# A minibinder against a phage gp6-like head-tail connector protein

The starting design is a 91-residue minibinder that lays two helices across a largely helical face of its target, the phage gp6-like head-tail connector protein from Bacillus infantis. All structures and outcomes here are computed, and none has been checked by experiment.

Target sequence: MILSLEETKSWLRIDGDEENEILILLSGAAEDYLKNATGREYKEPSSQAKLFCLILVADWYENRELMGSKPSEKVRFSVQSMLLQLQHTPTIKEEF

Starting design: SRRRKIQREVMDMVRNQLVFMLRLAVEEDDEEIAERTVHDMKVLGDYVKKMFLGEFIELVKKIIKVMKKNPKFEKAVKKAEEYLKELEALQ

A model of the two together, with the target as the first chain:
């Protein structure tokens, strides 16, 4: 699992528990989108895989009809850029 | 707090993503990738500028300085400088 519910709530600045079910669905949809786009399993998610999923979760929280399907036009090209990095750096690292 | 911890992590991740795109633009000598870096800067900036405005401004300035070393990146530089003025107006 790339995003915890706690991380998702902190990211979206949600304090209550009323939306836990949809947040879990959003996080799962973002993870599935990443796995389908890269063809990879994320046993230990990199910081960049986490960023990718956080951006999609925030995008789909505001654009629920797009969940699991495609990023909104606001972020579409940036999602492509993030996928380029994730595919270009197959494993490592993080020297920084 | 936990909210500030995740926001700090996101600022670090945004920096790493933009630095990756900048390196790619420079290595490929590709002005379109430089312009795409600026587009990503604006999109990703929306997620961090509220809490990390000063730090994000400094990152944008560093990216502009690097891009200015390549005359092919003139369009990207102009776009980034316009965005920098917008960010500085928020201070």

Along the binder's first helix, Arg3 lies against target Arg13, Ile6 against target Ser10, and Gln7 and Val10 against target Trp11. Met13 covers target Ser47, Lys50 and Leu51, Gln17 meets target Met82, and Phe20 rests on target Leu84, Gln85 and His88. From the second helix, Arg36 and Asp40 form hydrogen bonds around target Ser81, Leu44 touches target Ile55, and Tyr47 spans target Trp11 and Ile55. This is the first working design, and a mutant replaces it only when predicted to bind better.

1. Aspartate in place of Asn16, with isoleucine in place of Phe20, compromises predicted affinity. Asn16 only grazes the target, whereas Phe20 lies broadly against it, so the lost ring is a plausible cause. The mutant cannot be placed reliably, however, and the substitutions are not separated.

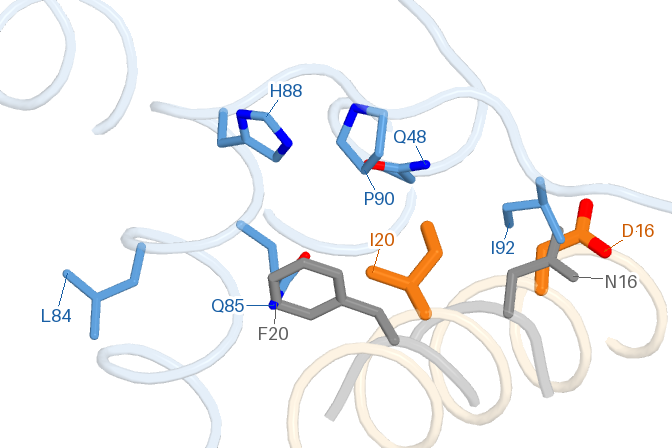
Aspartate in place of Asn16 and isoleucine in place of Phe20, with old side chains gray, new ones orange, and target residues including Gln48, Leu84, Gln85 and His88 blue. In every panel, a dashed line is a polar contact in that particular model; the text counts only contacts that most of the models share.

2. Relative to the working design, tyrosine in place of Phe20 and serine in place of Tyr47 make a far poorer predicted binder. Its position on the target is uncertain. Serine is probably too small to cover target Trp11 and Ile55, though the added hydroxyl at position 20 may also cost something.

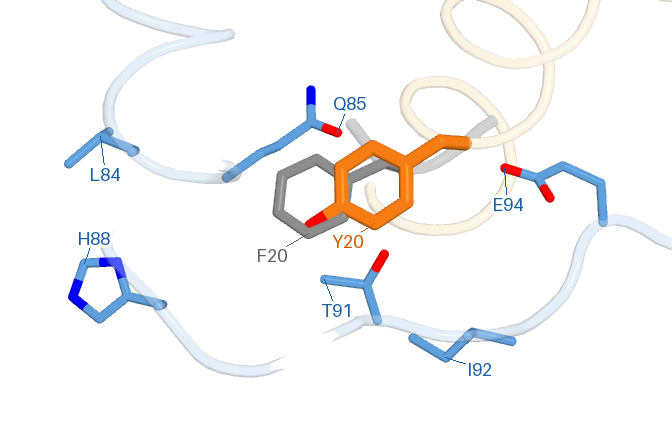
Tyrosine in place of Phe20, beside target Leu84, Gln85 and His88.

3. With methionine in place of Arg3 and valine in place of Ile6, modelled binding strength seems lower than for the working design. Removing a positive charge beside target Arg13 might have helped, while shortening Ile6 may loosen packing on target Ser10. No dependable structure shows what either does.

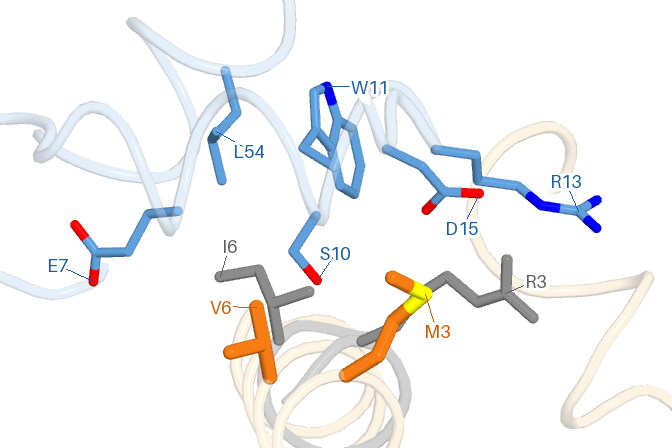
Methionine in place of Arg3 and valine in place of Ile6, near target Ser10, Trp11 and Arg13.

4. Should arginine be adopted in place of Leu44, the target is expected to be held much more weakly. Leucine makes a nonpolar contact with target Ile55. The new contacts are unresolved, but a long, charged side chain would presumably be hard to bury there.

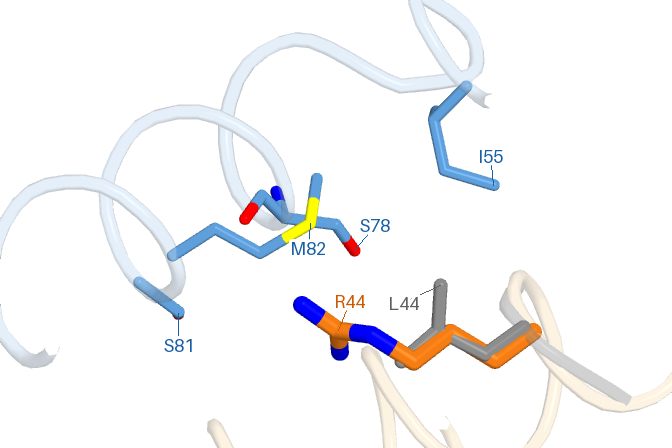
Arginine in place of Leu44, overlaid on the earlier design's pose, with target Ile55, Ser78, Ser81 and Met82.

5. With histidine in place of Gln7 and lysine in place of Val14, predicted engagement with the target fades sharply. Gln7 lies on target Trp11, and Val14 just reaches target Leu51. A charge near that leucine could be costly, but the mutant has no trustworthy pose and histidine may share the blame.

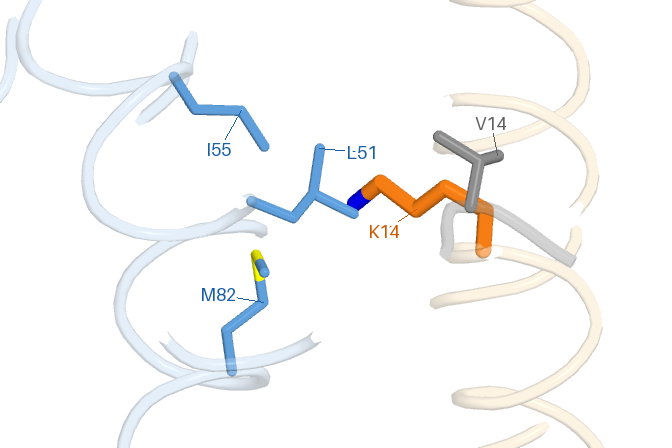
Lysine in place of Val14, near target Leu51, Ile55 and Met82.

6. The mutant with methionine in place of Ile6 and glutamate in place of Val14 behaves in the model as a compromised binder. Its placement is again uncertain. Charges of both signs at position 14 have now accompanied losses, suggesting a nonpolar preference, although neither was tried alone.

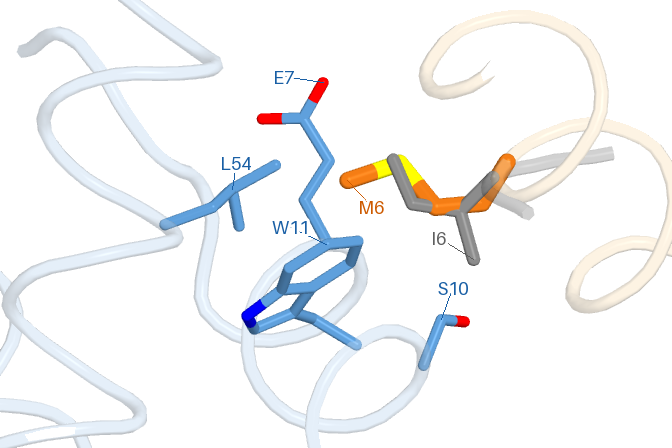
Methionine in place of Ile6, among target Glu7, Ser10, Trp11 and Leu54.

7. Tyrosine in place of Arg3, with glycine in place of Met13, greatly boosts predicted affinity. Tyr3 keeps the contact with target Arg13 without bringing a like charge, adds packing on target Ser10, and hydrogen-bonds to target Asp15. Gly13 gives up methionine's packing, but its backbone bonds to target Gln48, perhaps because the helix can approach more closely. Both substitutions enter the working design.

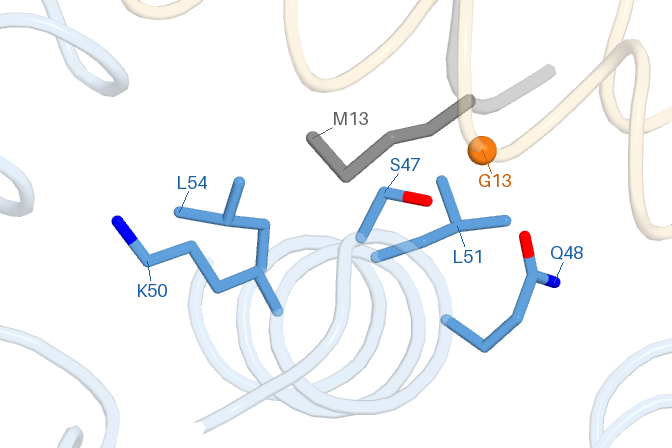
Glycine in place of Met13, facing target Ser47, Gln48, Lys50 and Leu51.

8. Aspartate in place of Gln17 and tyrosine in place of Glu27 make a far poorer predicted binder than the working design. Position 27 has no lasting contact before or after. Asp17 still meets target Ser81 and Met82, but sets a charge against the nonpolar methionine, which is the likelier liability. Binder Ile6 and Gln7 also lose their hold on target Trp11.

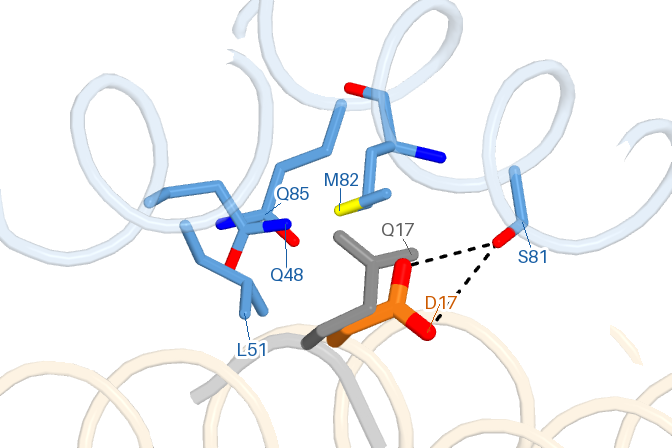
Aspartate in place of Gln17, near target Ser81, Met82 and Gln85.

9. With arginine back in place of Tyr3, computed binding strength seems lower than for the working design. Packing on target Ser10 and Arg13 and the hydrogen bond to target Asp15 disappear, leaving like charges close together. This reversal isolates position 3 and credits tyrosine with at least part of the earlier gain.

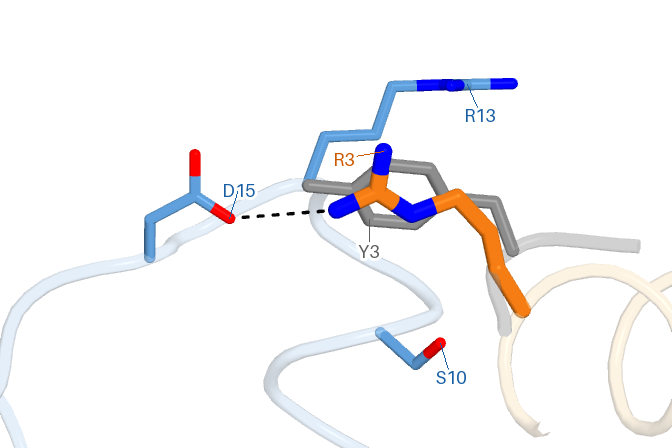
Arginine in place of Tyr3, beside target Ser10, Arg13 and Asp15.

10. Should serine be adopted in place of Asn16 and aspartate in place of Tyr47, the predicted hold on the target becomes much weaker. Ser16 still hydrogen-bonds to target Gln48 and trades target Ser47 for Gln85. Asp47 touches target Trp11 but no longer Ile55, and binder Tyr3 and Ile6 lose packing too. As in the second mutant, a large loss accompanies removal of the ring at position 47, which makes that change the main suspect.

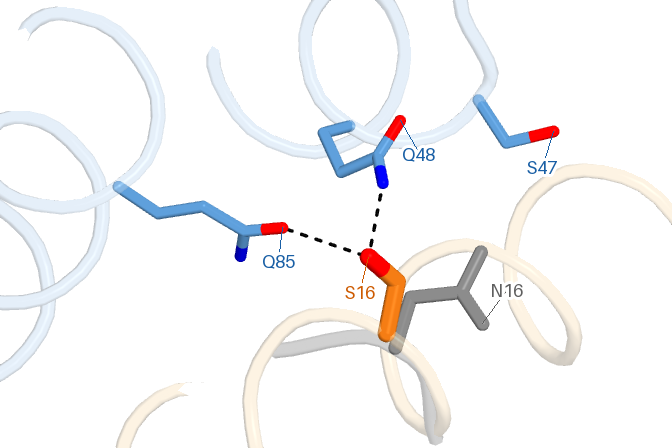
Serine in place of Asn16, with target Ser47, Gln48 and Gln85.

11. With leucine in place of Phe20, modelled engagement fades markedly. Leucine retains the contact with target Gln85 but loses Leu84. As this is the only substitution, nonpolar character alone appears insufficient, and the site probably needs the reach and flat face of the phenyl ring.

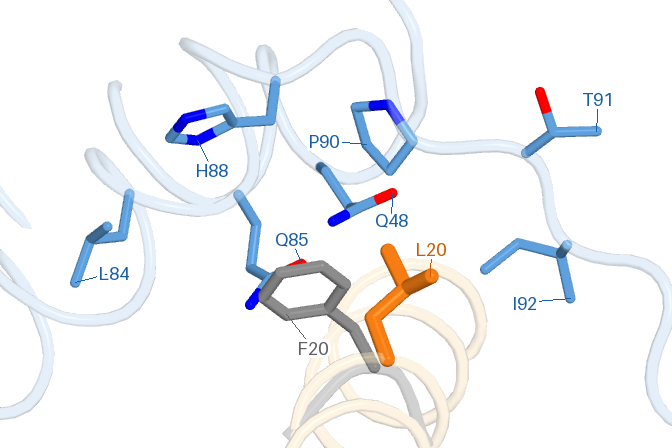
Leucine in place of Phe20, near target Leu84, Gln85 and His88.

12. The mutant with alanine in place of Val10 is predicted to behave as an improved binder. Alanine still rests on target Trp11, while binder Glu9 exchanges its salt bridge with target Lys50 for packing, bonds to target Ser47 and escapes the like charge of target Glu7. A smaller side chain that favors helices may seat this segment better. Ala10 joins the working design.

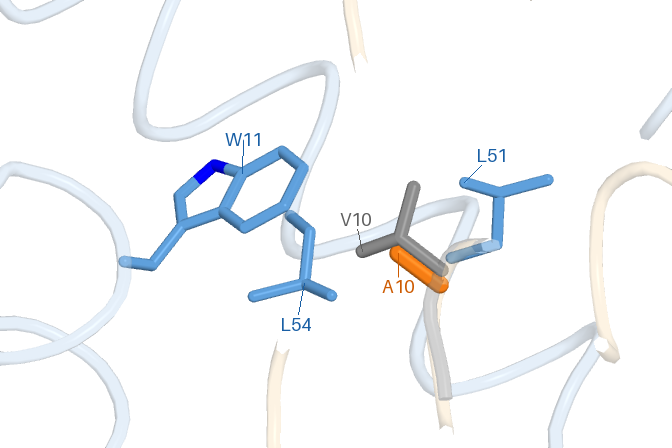
Alanine in place of Val10, facing target Trp11, Leu51 and Leu54.

13. Leucine in place of Gln17, with tryptophan in place of Arg36, boosts predicted affinity. Leu17 gives up a hydrogen bond to the target backbone and extends its packing from target Met82 to Ser81 and Gln85. Trp36 preserves arginine's hydrogen bonds to target Ser81 and the Phe77 backbone, while its packing shifts to target Gln80 and Ser81. Added nonpolar surface may explain the gain, though neither substitution is isolated. Both are carried forward.

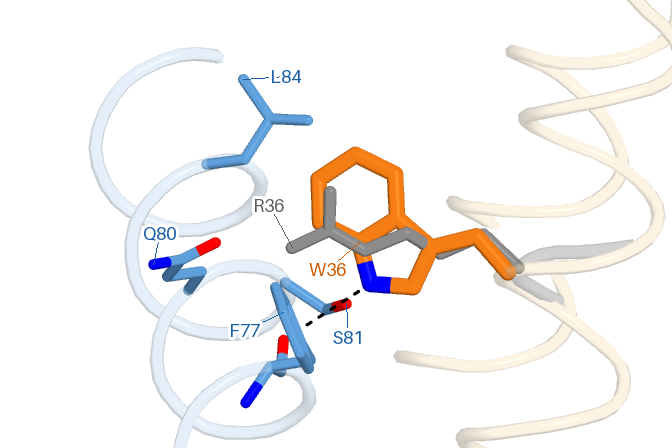
Tryptophan in place of Arg36, beside target Phe77, Gln80, Ser81 and Leu84.

14. Arginine in place of Tyr3 and alanine in place of Gly13 give a binder predicted to equal the working design, which stays unchanged. Arg3 again faces the like charge of target Arg13, but this time keeps tyrosine's packing and forms a salt bridge with target Asp15. Ala13 settles on target Ser47 and Leu51, which glycine hardly reaches. Either feature could offset the penalty seen earlier for arginine.

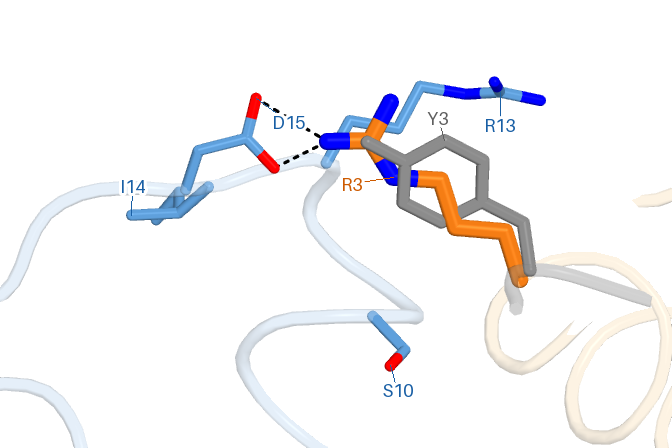
Arginine in place of Tyr3, with target Ser10, Arg13, Ile14 and Asp15.

15. With serine in place of Asn16 and tyrosine in place of Trp36, computed binding strength seems level with the working design, and neither is kept. Tyr36 has no persistent contact, while Ser16 trades a hydrogen bond to target Ser47 for new ones to Gln48 and Gln85. Either serine compensates, or the contacts of Trp36 matter less than they appear to.

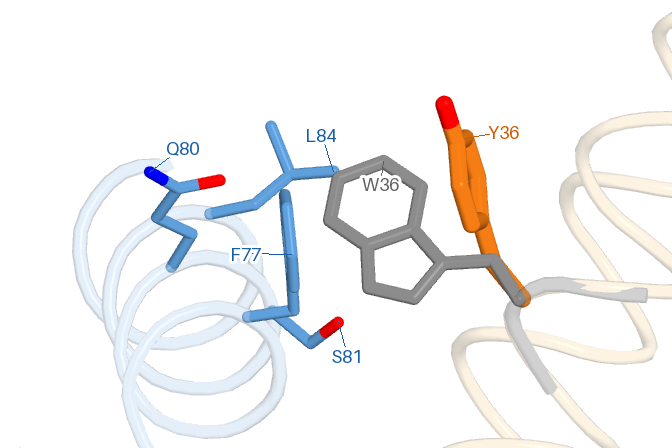
Tyrosine in place of Trp36, near target Phe77, Gln80 and Ser81.

16. Should glutamate be adopted in place of Gln7, the target is expected to be held equally tightly. Packing on target Trp11 persists, and a salt bridge forms with target Arg13. Such a pair may gain little more than it costs to strip water from the charges. The working design keeps Gln7.

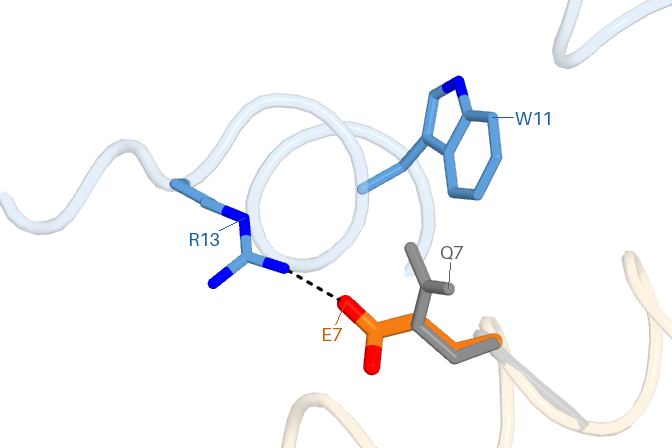
Glutamate in place of Gln7, beside target Trp11 and Arg13.

17. With glycine in place of Asp40, predicted engagement fades. The hydrogen bonds to target Ser78 and Ser81 vanish, and binder Trp36 loses its bond to the backbone of target Phe77. A carboxylate is a good acceptor for serine hydroxyls and probably anchors the second helix, which glycine may also make less stable.

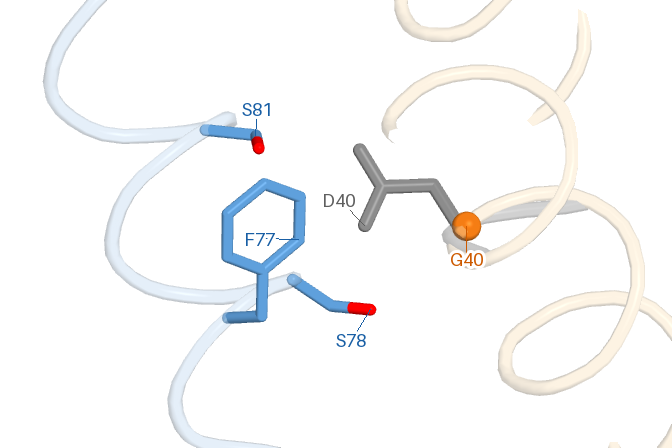
Glycine in place of Asp40, facing target Phe77, Ser78 and Ser81.

18. The mutant with tryptophan in place of Glu9 behaves in the model as an equivalent binder and is not adopted. It loses both the salt bridge with target Lys50 and the repulsion from target Glu7, and lays its ring on target Ser46, Ser47 and Lys50. These effects may roughly cancel.

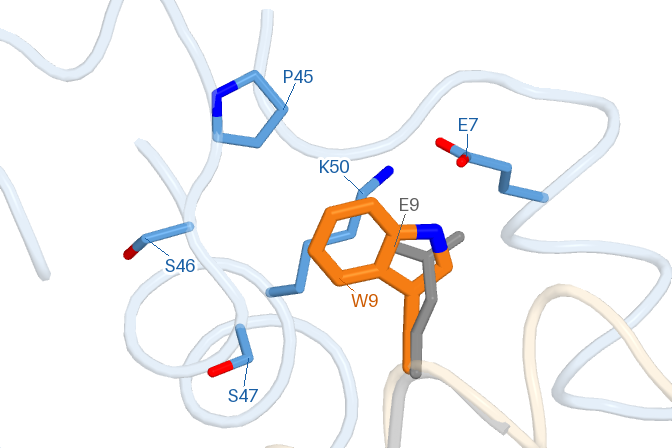
Tryptophan in place of Glu9, near target Glu7, Ser46, Ser47 and Lys50.

19. Tryptophan in place of Tyr47 leaves predicted affinity about the same, so tyrosine stays. The larger ring still covers target Trp11 and Ile55 and also reaches target Ala58 and Val75. The shared aromatic coverage seems to be what matters, since the extra contacts bring no evident benefit.

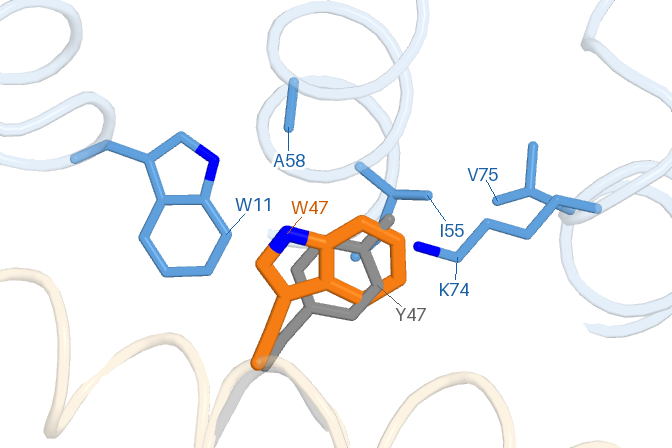
Tryptophan in place of Tyr47, among target Trp11, Ile55, Ala58 and Val75.

The best design overall is the thirteenth mutant, which differs from the start by Tyr3, Ala10, Gly13, Leu17 and Trp36. Its interface is modelled with confidence, and it is predicted to bind far better than the starting design.

Final design: SRYRKIQREAMDGVRNLLVFMLRLAVEEDDEEIAEWTVHDMKVLGDYVKKMFLGEFIELVKKIIKVMKKNPKFEKAVKKAEEYLKELEALQ

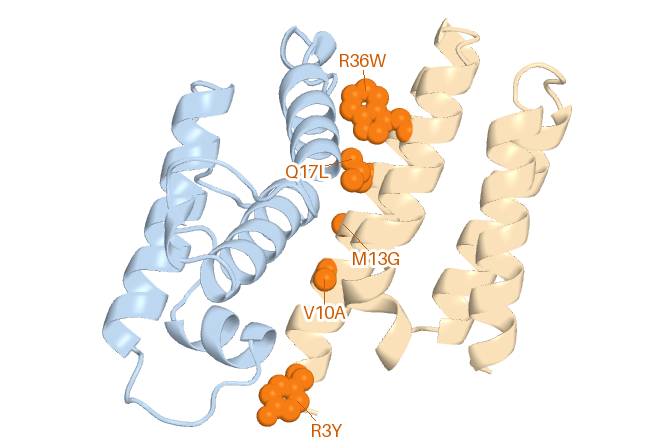
The whole final complex, with the target pale blue, the binder pale orange, and side chains that differ from the start as orange spheres.

The predictions favor a binder that covers two patches with aromatic rings: phenylalanine at position 20 against target Leu84, Gln85 and His88, and tyrosine or tryptophan at position 47 against target Trp11 and Ile55. Between them, they favor small residues on the first helix, with alanine at 10 and probably glycine or alanine at 13, and nonpolar ones at 14, 17 and 44 against target Leu51, Met82 and Ile55. The evidence for 13, 14 and 17 comes only from paired substitutions.

Among the polar contacts, the predictions favor aspartate at binder position 40 for target Ser78 and Ser81, and tyrosine at 3 as a more dependable neighbor than arginine for target Arg13. Positions 7, 9, 16 and 36 allow some variation, and an added salt bridge or a larger ring need not improve predicted binding. The changes to avoid are charges at 14, 17 or 44, loss of the ring at 20 or 47, and removal of the carboxylate at 40.